# Tuning a nanobody against a Sutterellaceae ABM domain-containing protein

The target, an ABM domain-containing protein from Sutterellaceae: MADVVVLLEVTLLDGQKDGFLAKAEQIQFHLAHVPGFVRAERFQSVSEPNKVLSLSVWKDNESVKAFLTSQEHRKAQRESMEGVFSDYRITVASADRVFSPHEHH

The starting nanobody, numbered sequentially along the chain: QVKLEESGGGSVQAGGSLRLSCAASGHTSRNNAMGWFRQVPGKEREGVARIYLIFDAEWYADSVRDRFTISQDNAKNTVYLQMNSLKLEDTAIYYCTLNRFFLLFYSDDDIVWGQGTQVTVSS

Co-folded model of the target and the binder:
């Protein structure tokens, strides 16, 4: 089965980027123990200083779904994202082909 | 500016089935979660089921797991709750909800509530 790639594009309100990135780093530390999580990384837009791309890679759709639904019991600890984003976009894709120079022998 | 229209409630004997519908109108997005809470008068609302639309990911409270099924019809901006094997304890007002979510971040911002639909289960 192909890996699932989730892209979250966020445009942050002024003064919110450092806090957003700090939270993303804390979440990434915990993701290492989530079944089916492969990797995640954040990227800064070159042309838009308040725009960040959060990329995550998952083994399959079922792993993403299980992660989402496992968060329901933690609702009481949720934080408001009001005033953090001015815009966002979520893209979910299947990776048809992957190549890396370091994977050959 | 999002509005929720609920339907499908009513009375049924224990062991019976009902199907609730909730249609969203106004500005909607595939990055929403929709679902139901229920409330018995004098008690706090409790979550029943939720669907994360873009992922088609379903969550159920333990008390309804395997008896209730949540589903979506994207073309109609509508979610359904199929309630089977109904028990006396399922008697409540059922509220459709809609809220935004982010995969790696939780948000309880701006939950939209329906007006509520009475479900009554009798023996």
């Amino acid at each position: 089965m192909a890996d699932v790639v989730v892209l979250l594009e966020v445009t942050l309100l002024d003064g919110q980027k450092d806090g957003f990135l700090a939270k993303a780093e804390q979440i990434q530390f915990h993701l290492a123990h989530v079944p089916g999580f492969v990797r995640a990384e954040r990227f800064q837009s070159v042309s838009e200083p308040n725009k960040v791309l959060s990329l995550s890679v998952w083994k399959d759709n079922e792993s993403v779904k299980a992660f989402l639904t496992s968060q329901e019991h933690r609702k009481a600890q949720r934080e408001s994202m009001e005033g953090v984003f001015s815009d966002y976009r979520i893209t979910v894709a299947s990776a048809d082909r992957v190549f890396s120079p370091h994977e050959h022998h | 500016q999002v509005k929720l229209e609920e339907s499908g409630g009513g009375s049924v004997q224990a062991g019976g089935s009902l199907r609730l519908s909730c249609a969203a109108s106004g500005h909607t997005s595939r990055n929403n979660a929709m679902g139901w809470f229920r409330q018995v008068p004098g008690k706090e609302r409790e979550g029943v089921a939720r669907i994360y639309l873009i992922f088609d990911a379903e969550w159920y409270a333990d008390s309804v797991r395997d008896r209730f099924t949540i589903s979506q019809d994207n073309a109609k901006n509508t979610v359904y709750l199929q309630m089977n094997s109904l028990k006396l304890e399922d008697t409540a007002i059922y509220y459709c909800t809609l809220n935004r979510f982010f995969l790696l971040f939780y948000s309880d911002d701006d939950i939209v509530w329906g007006q509520g639909t009475q479900v009554t289960v009798s023996s």

All structures and changes in binding described here are computed, not measured.

## Hydrophobic contacts from CDR3 and CDR2

The predicted binding outlook for Phe105Met is likely neutral. The binder's Phe105, in CDR3, rests against target Leu8, Phe20, Ala24 and Ile27, while methionine keeps only Phe20 and Ala24. A flexible hydrophobic chain seems an adequate substitute for the ring, but it offers no gain, and the starting design remains the parent.

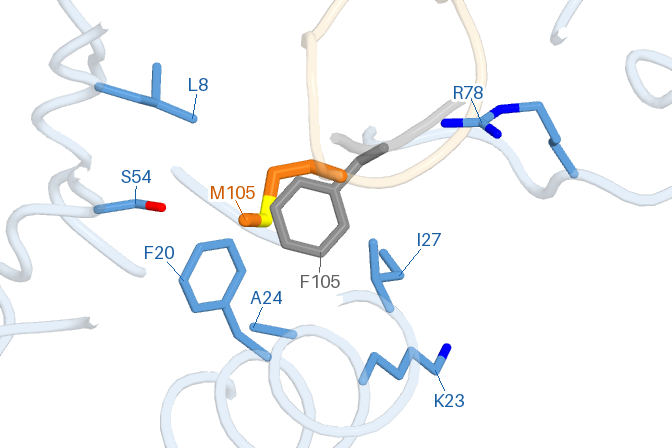
Phe105Met near target Leu8, Phe20, Ala24 and Ile27, with the old side chain gray, the new one orange and the target's residues blue. Dashes in these pictures mark polar contacts in a single prediction; the discussion ignores those that don't recur across predictions.

The Phe55Leu mutant is predicted to bind less tightly than the parent. In CDR2, Phe55 covers target Val6, Val64, Leu68 and Val92. Leucine gives up Val6 and Leu68, and the binder's Leu103 loses touch with target Trp58. A new backbone hydrogen bond to target Lys65 apparently cannot repay the lost packing, so Phe55 stays.

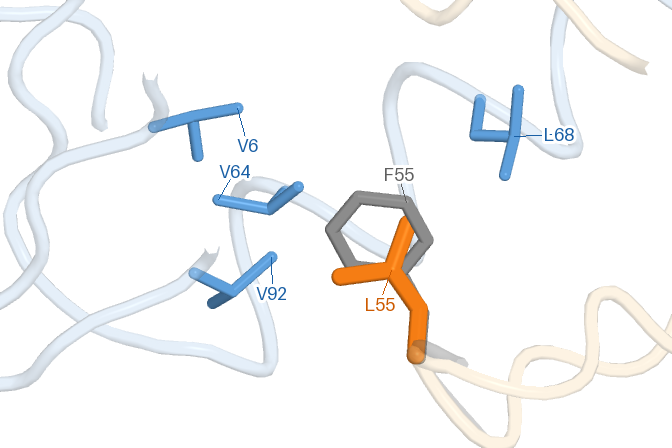
Phe55Leu among target Val6, Val64, Leu68 and Val92.

## The loop around target Arg78

Introduced into the binder, Tyr106Asn improves the predicted affinity. The CDR3 tyrosine only leans on target Gln71. Asparagine keeps that contact, packs against Arg78, and hydrogen-bonds to Arg78 and the backbone of Arg74, while its own backbone bonds to Gln71 and Glu79. A compact amide probably suits this polar stretch because it can both donate and accept hydrogen bonds. Although the binder's Asn31 loses a hydrogen bond to target Tyr88, this mutant becomes the parent.

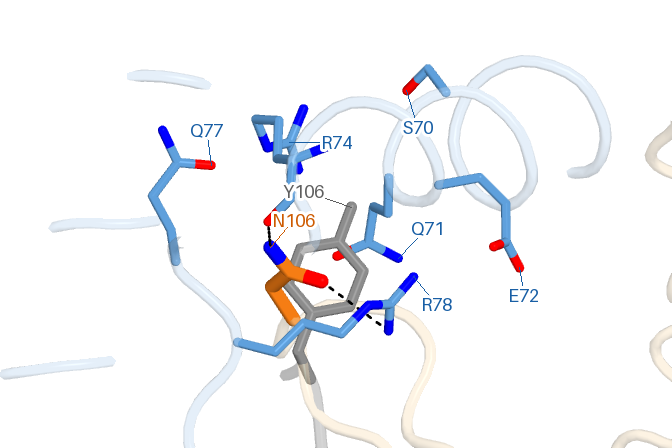
Tyr106Asn beside target Gln71, Arg74 and Arg78.

## Target helices and the neighboring strands

For Phe105Arg, the computed binding outlook is strongly negative. In the current parent, Phe105 lies against target Phe20, Lys23, Ile27 and Met81. The mutant cannot be placed reliably on the target, so there are no new contacts to read. Since methionine was tolerated, the likely trouble is a positive charge in mostly nonpolar surroundings, close to Lys23.

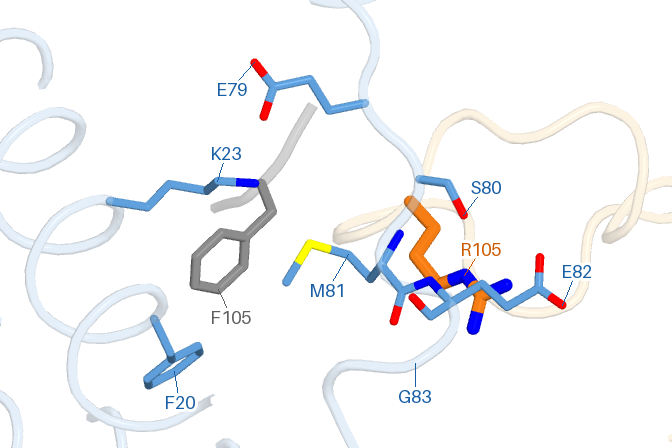
Phe105Arg laid onto the parent's pose, near target Phe20, Lys23 and Met81.

The Asp56Val/Leu103Ser mutant is expected to bind far less tightly than the parent. The binder's Leu103 nestles among target Val6, Trp58, Val64, Phe67 and Leu68, whereas serine only grazes Leu8. In CDR2, Val56 loses the backbone hydrogen bond that Asp56 makes to target Lys65, and the whole binder shifts. Emptying a hydrophobic pocket is a plausible cause, but the two replacements cannot be judged separately.

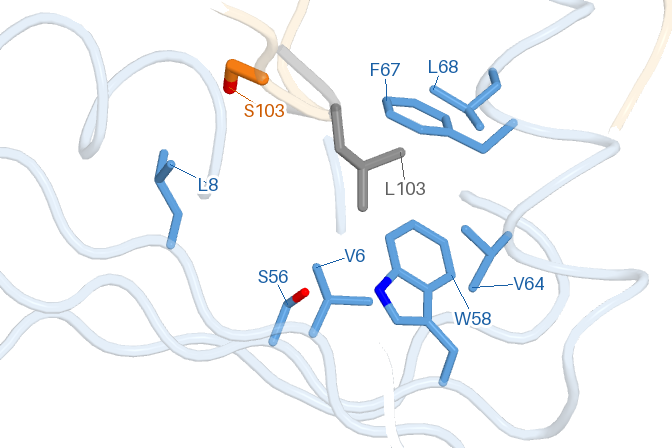
Leu103Ser among target Val6, Leu8, Trp58, Val64, Phe67 and Leu68.

With Phe55Ala in the binder, predicted affinity is severely compromised. The parent's ring spans target Val6, Val64, Leu68, Ile90 and Val92, and without it no dependable model of the complex emerges. A methyl group presumably leaves most of this patch uncovered, in keeping with the milder loss seen for leucine.

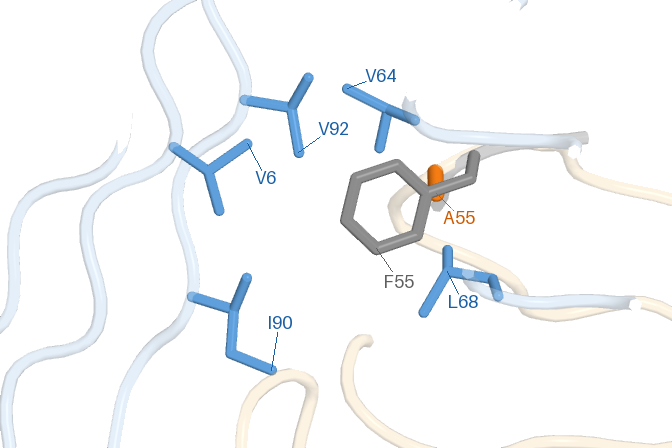
Phe55Ala facing target Val6, Val64, Leu68, Ile90 and Val92.

The modelled outlook for Ala57Arg is strongly negative. The binder's Ala57, in CDR2, sits against target Lys65, and the arginine mutant has no trustworthy bound position. A long side chain may not fit so near the helix, and its positive charge could also repel the lysine.

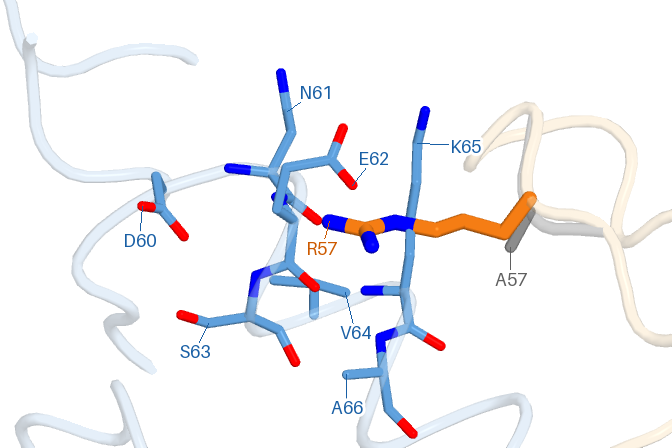
Ala57Arg laid onto the parent's pose, near target Asn61, Val64 and Lys65.

The Leu103Phe mutant is predicted to bind more tightly than the parent. Phenylalanine keeps leucine's contacts with target Val6, Trp58, Val64 and Phe67, lets go of Leu68, and reaches Leu8 and Ile90 on the strands. Its backbone hydrogen bond moves from target Gln71 to Tyr88, and the binder's Leu104 now touches Leu8 too. The larger ring probably fills this partly aromatic pocket more completely, and the mutant becomes the parent.

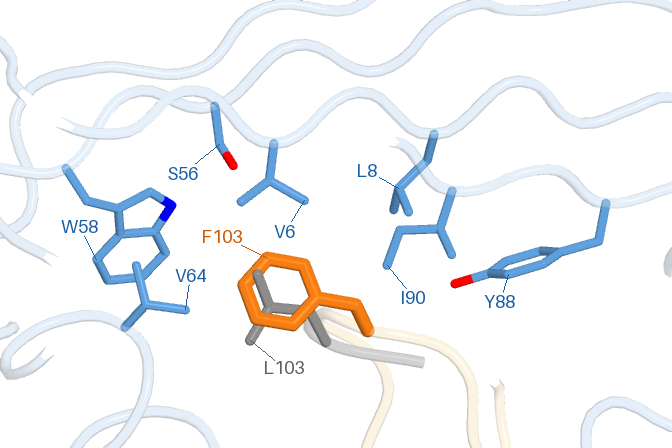
Leu103Phe among target Val6, Leu8, Trp58, Val64, Tyr88 and Ile90.

## The rim at target Ser80 and Met81

Introducing Asp109Leu lowers the predicted affinity. The binder's Asp109, in CDR3, hydrogen-bonds to target Ser80 and to the backbone of Met81 and Glu82. Leucine trades those bonds for nonpolar contact with Met81 and Phe85, while the binder's Asn106 and Asp108 loosen their hold on target Arg78. This rim appears to value a hydrogen-bond acceptor over extra hydrophobic surface, and Asp109 stays.

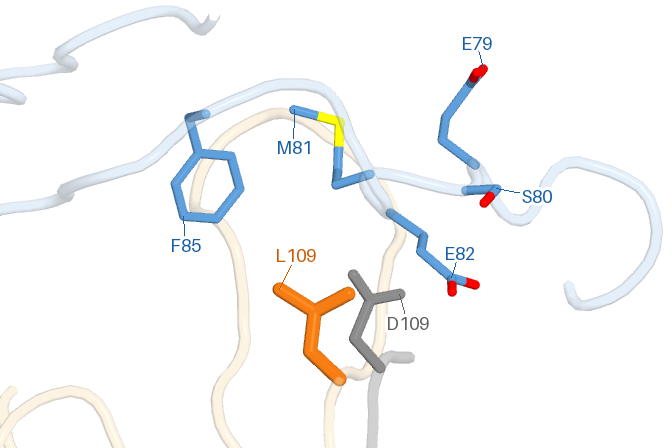
Asp109Leu beside target Ser80, Met81, Glu82 and Phe85.

## Target Val6, Leu8 and the surrounding interface

Tried again on a parent that now carries Asn106 and Phe103, Phe55Leu has a likely negative binding outlook. Leucine holds target Val64, Leu68 and Val92 but misses Val6 and Ile90. Val6 is lost in both backgrounds, which suggests that the ring's reach matters as well as its hydrophobicity.

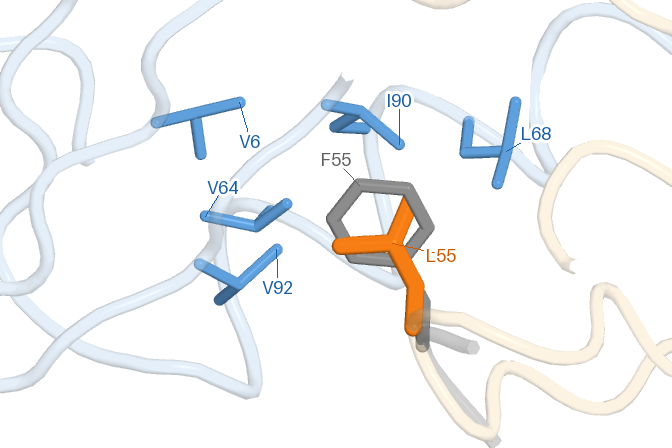
Phe55Leu among target Val6, Val64, Leu68, Ile90 and Val92.

The Asp56Asn/Leu104Phe mutant is predicted to bind about as tightly as the parent. Asn56 preserves the backbone hydrogen bond to target Lys65, an interaction that needs no side-chain charge. In CDR3, Phe104 keeps leucine's contacts with target Leu8, Leu31 and Phe67 and adds Ile27 and Ser56. The extra contacts bring no net gain, though opposing effects of the two replacements could be hidden. Neither is carried forward.

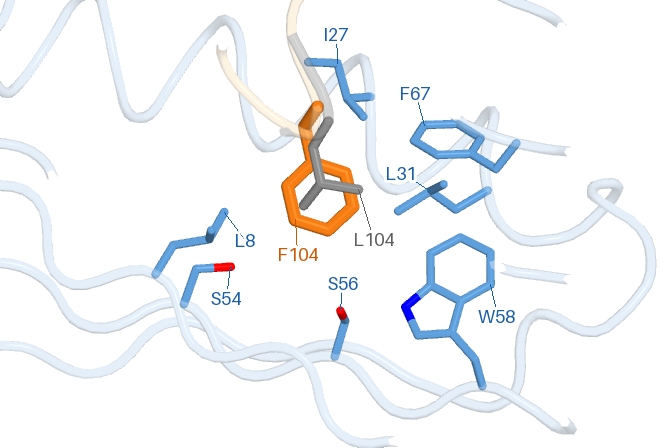
Leu104Phe among target Leu8, Ile27, Leu31, Ser56 and Phe67.

Introduced together, Phe55Val/Asn106Trp sharply reduce the computed affinity. Val55 retains only target Leu68 and Val92. Trp106 merely brushes target Arg78, with none of asparagine's hydrogen bonds, and the binder's Phe103 loses its contact with target Leu8 and its bond to Tyr88. Both replacements run against earlier hints, for a large ring at 55 and a small polar group at 106, so either could be responsible.

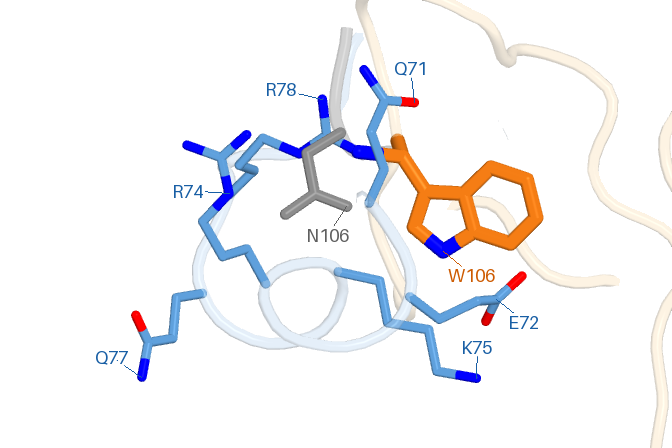
Asn106Trp beside target Gln71, Arg74 and Arg78.

## CDR2 along the Val64 and Lys65 helix

The predicted binding outlook for Ala57Trp is strongly negative. Alanine lies against target Lys65, and with tryptophan in its place the binder finds no convincing position. Tryptophan is uncharged yet fares as poorly as arginine, so lack of room is the simplest explanation for both.

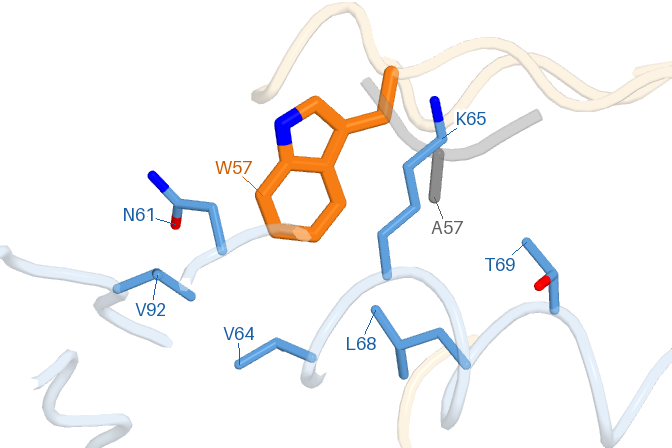
Ala57Trp near target Asn61, Val64, Lys65 and Leu68.

The Phe55Glu mutant is expected to bind far less tightly than the parent, and its complex cannot be modelled with confidence. The surface beneath the binder's Phe55 is made of target valines, leucine and isoleucine. A carboxylate there would probably have to shed water without gaining a polar partner, on top of losing the ring's packing.

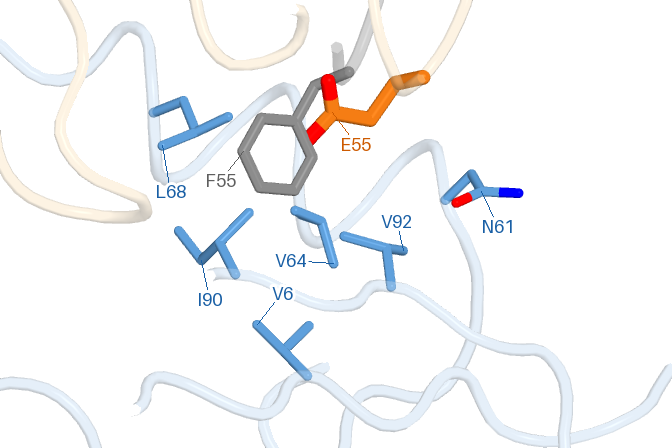
Phe55Glu facing target Val6, Val64, Leu68, Ile90 and Val92.

## CDR3 around target Arg78 and Tyr88

Introduced into the binder, Asn106Asp compromises the predicted affinity. Aspartate forms a salt bridge with target Arg78, but loses the contact with Gln71 and the hydrogen bonds to the backbone of Arg74 and Glu79. It is nearly the same shape as asparagine but its side chain cannot donate a hydrogen bond. The amide's wider network seems worth more than the charge pair, perhaps because the binder's Asp108 already pairs with Arg78.

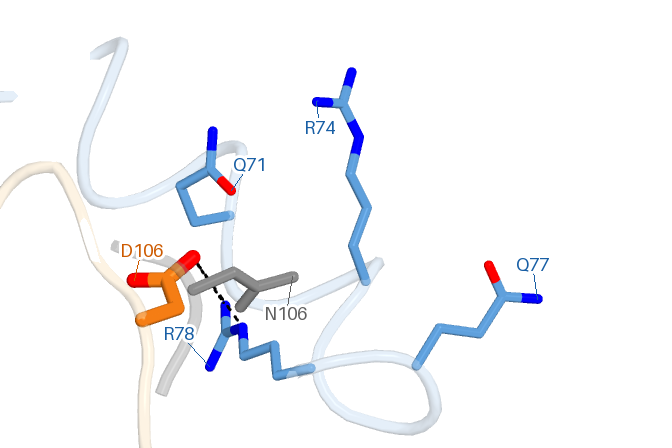
Asn106Asp beside target Gln71, Arg74 and Arg78.

For Phe102Tyr/Asp108Glu, the predicted binding outlook is likely positive. In CDR3, Tyr102 touches target Met81, Phe85 and Tyr88 just as phenylalanine does, and Glu108 keeps the packing and salt bridge with target Arg78. The binder's Asn106 even loses its hydrogen bond to Arg78, and Asp109 its bond to Glu82. The contacts do not explain the gain, and neither replacement can be credited alone. Both pass into the new parent.

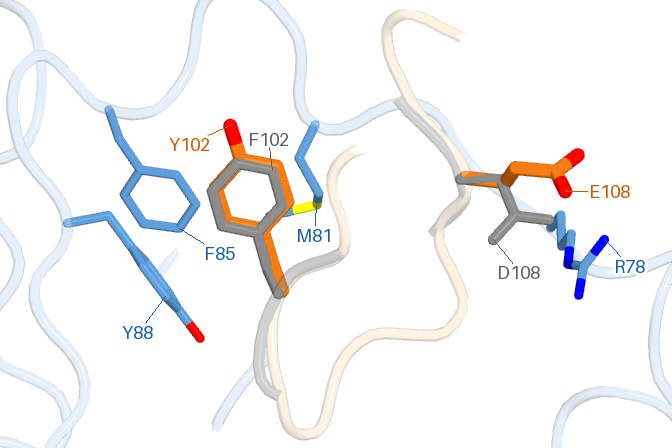
Phe102Tyr/Asp108Glu with target Arg78, Met81, Phe85 and Tyr88.

## Target Thr69, Glu72 and the Val6 pocket

The Trp59Tyr/Phe103Val mutant is predicted to bind far less tightly than the parent. In CDR2, Tyr59 keeps tryptophan's contacts with target Thr69 and Glu72 and adds His73. Val103 touches only target Ile90, abandoning the rest of the pocket and the backbone bond to Tyr88. The contacts point toward position 103, though a cost from Tyr59 cannot be excluded.

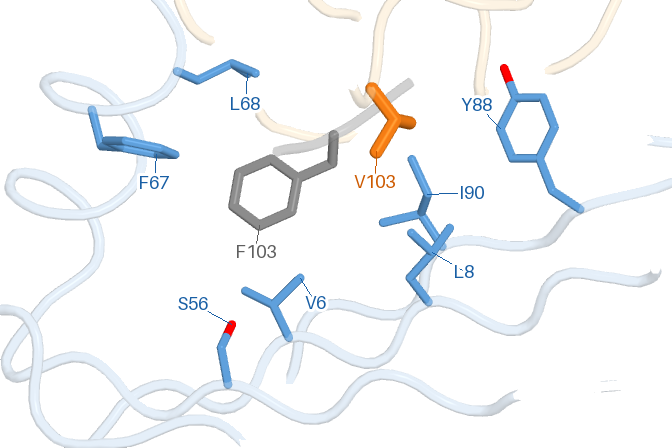
Phe103Val among target Val6, Leu8, Phe67, Tyr88 and Ile90.

On its own, Trp59Ser sharply lowers the predicted affinity. Serine still touches target Thr69 and replaces the packing against Glu72 with a hydrogen bond, while the binder's Tyr52 gains contact with Glu72. A small hydroxyl probably cannot make up for the broad surface that the indole lays against the helix, and Trp59 stays.

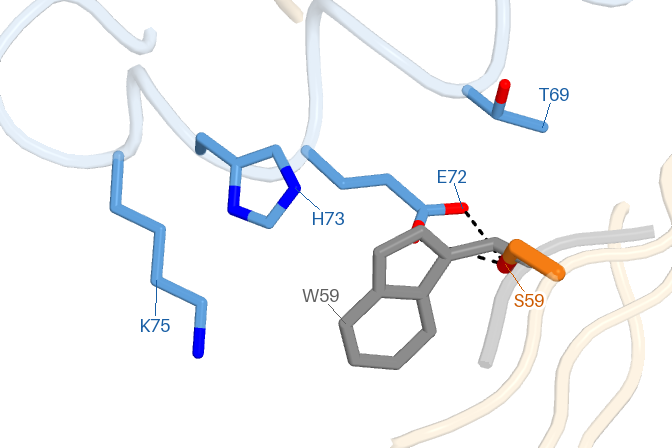
Trp59Ser beside target Thr69, Glu72 and His73.

## The whole interface

The best design carries Phe102Tyr/Leu103Phe/Tyr106Asn/Asp108Glu. It has a confidently modelled interface and is predicted to bind far better than the starting nanobody.

Its sequence: QVKLEESGGGSVQAGGSLRLSCAASGHTSRNNAMGWFRQVPGKEREGVARIYLIFDAEWYADSVRDRFTISQDNAKNTVYLQMNSLKLEDTAIYYCTLNRFYFLFNSEDDIVWGQGTQVTVSS

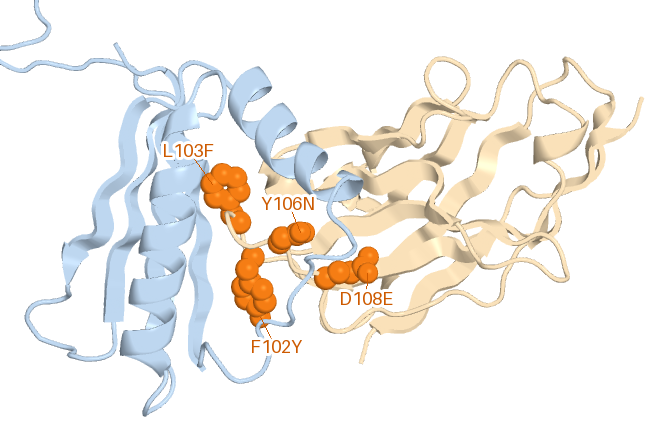
The final complex, with the target pale blue, the binder pale orange and the side chains that differ from the start as orange spheres.

The predictions favor large hydrophobic side chains at binder positions 55 and 103, which share the surface around target Val6, Val64 and Ile90. Phenylalanine does best among the residues tried at both. Tryptophan is favored over serine at 59, against target Thr69 and Glu72. There appears to be more latitude nearby: binder position 105 accepts phenylalanine or methionine, and 104 takes phenylalanine in place of leucine, at least alongside Asp56Asn.

Along the target loop from Arg74 to Glu82, the predictions favor polar partners: a neutral amide at binder position 106 and a hydrogen-bonding aspartate at 109. Glu108, paired with target Arg78, and Tyr102, against target Met81, Phe85 and Tyr88, are supported only as a pair. The binder's Arg50 and Tyr52 also bond to target Glu72, but were never varied.

The replacements to avoid, by these predictions, are smaller or charged residues at binder position 55, bulk at 57, serine at 59, arginine at 105, aspartate at 106 and leucine at 109. Small residues at 103 look risky too, though they were tested only in double mutants. Across these models, a new salt bridge or hydrogen bond tends not to pay when it costs broad packing or an existing polar network.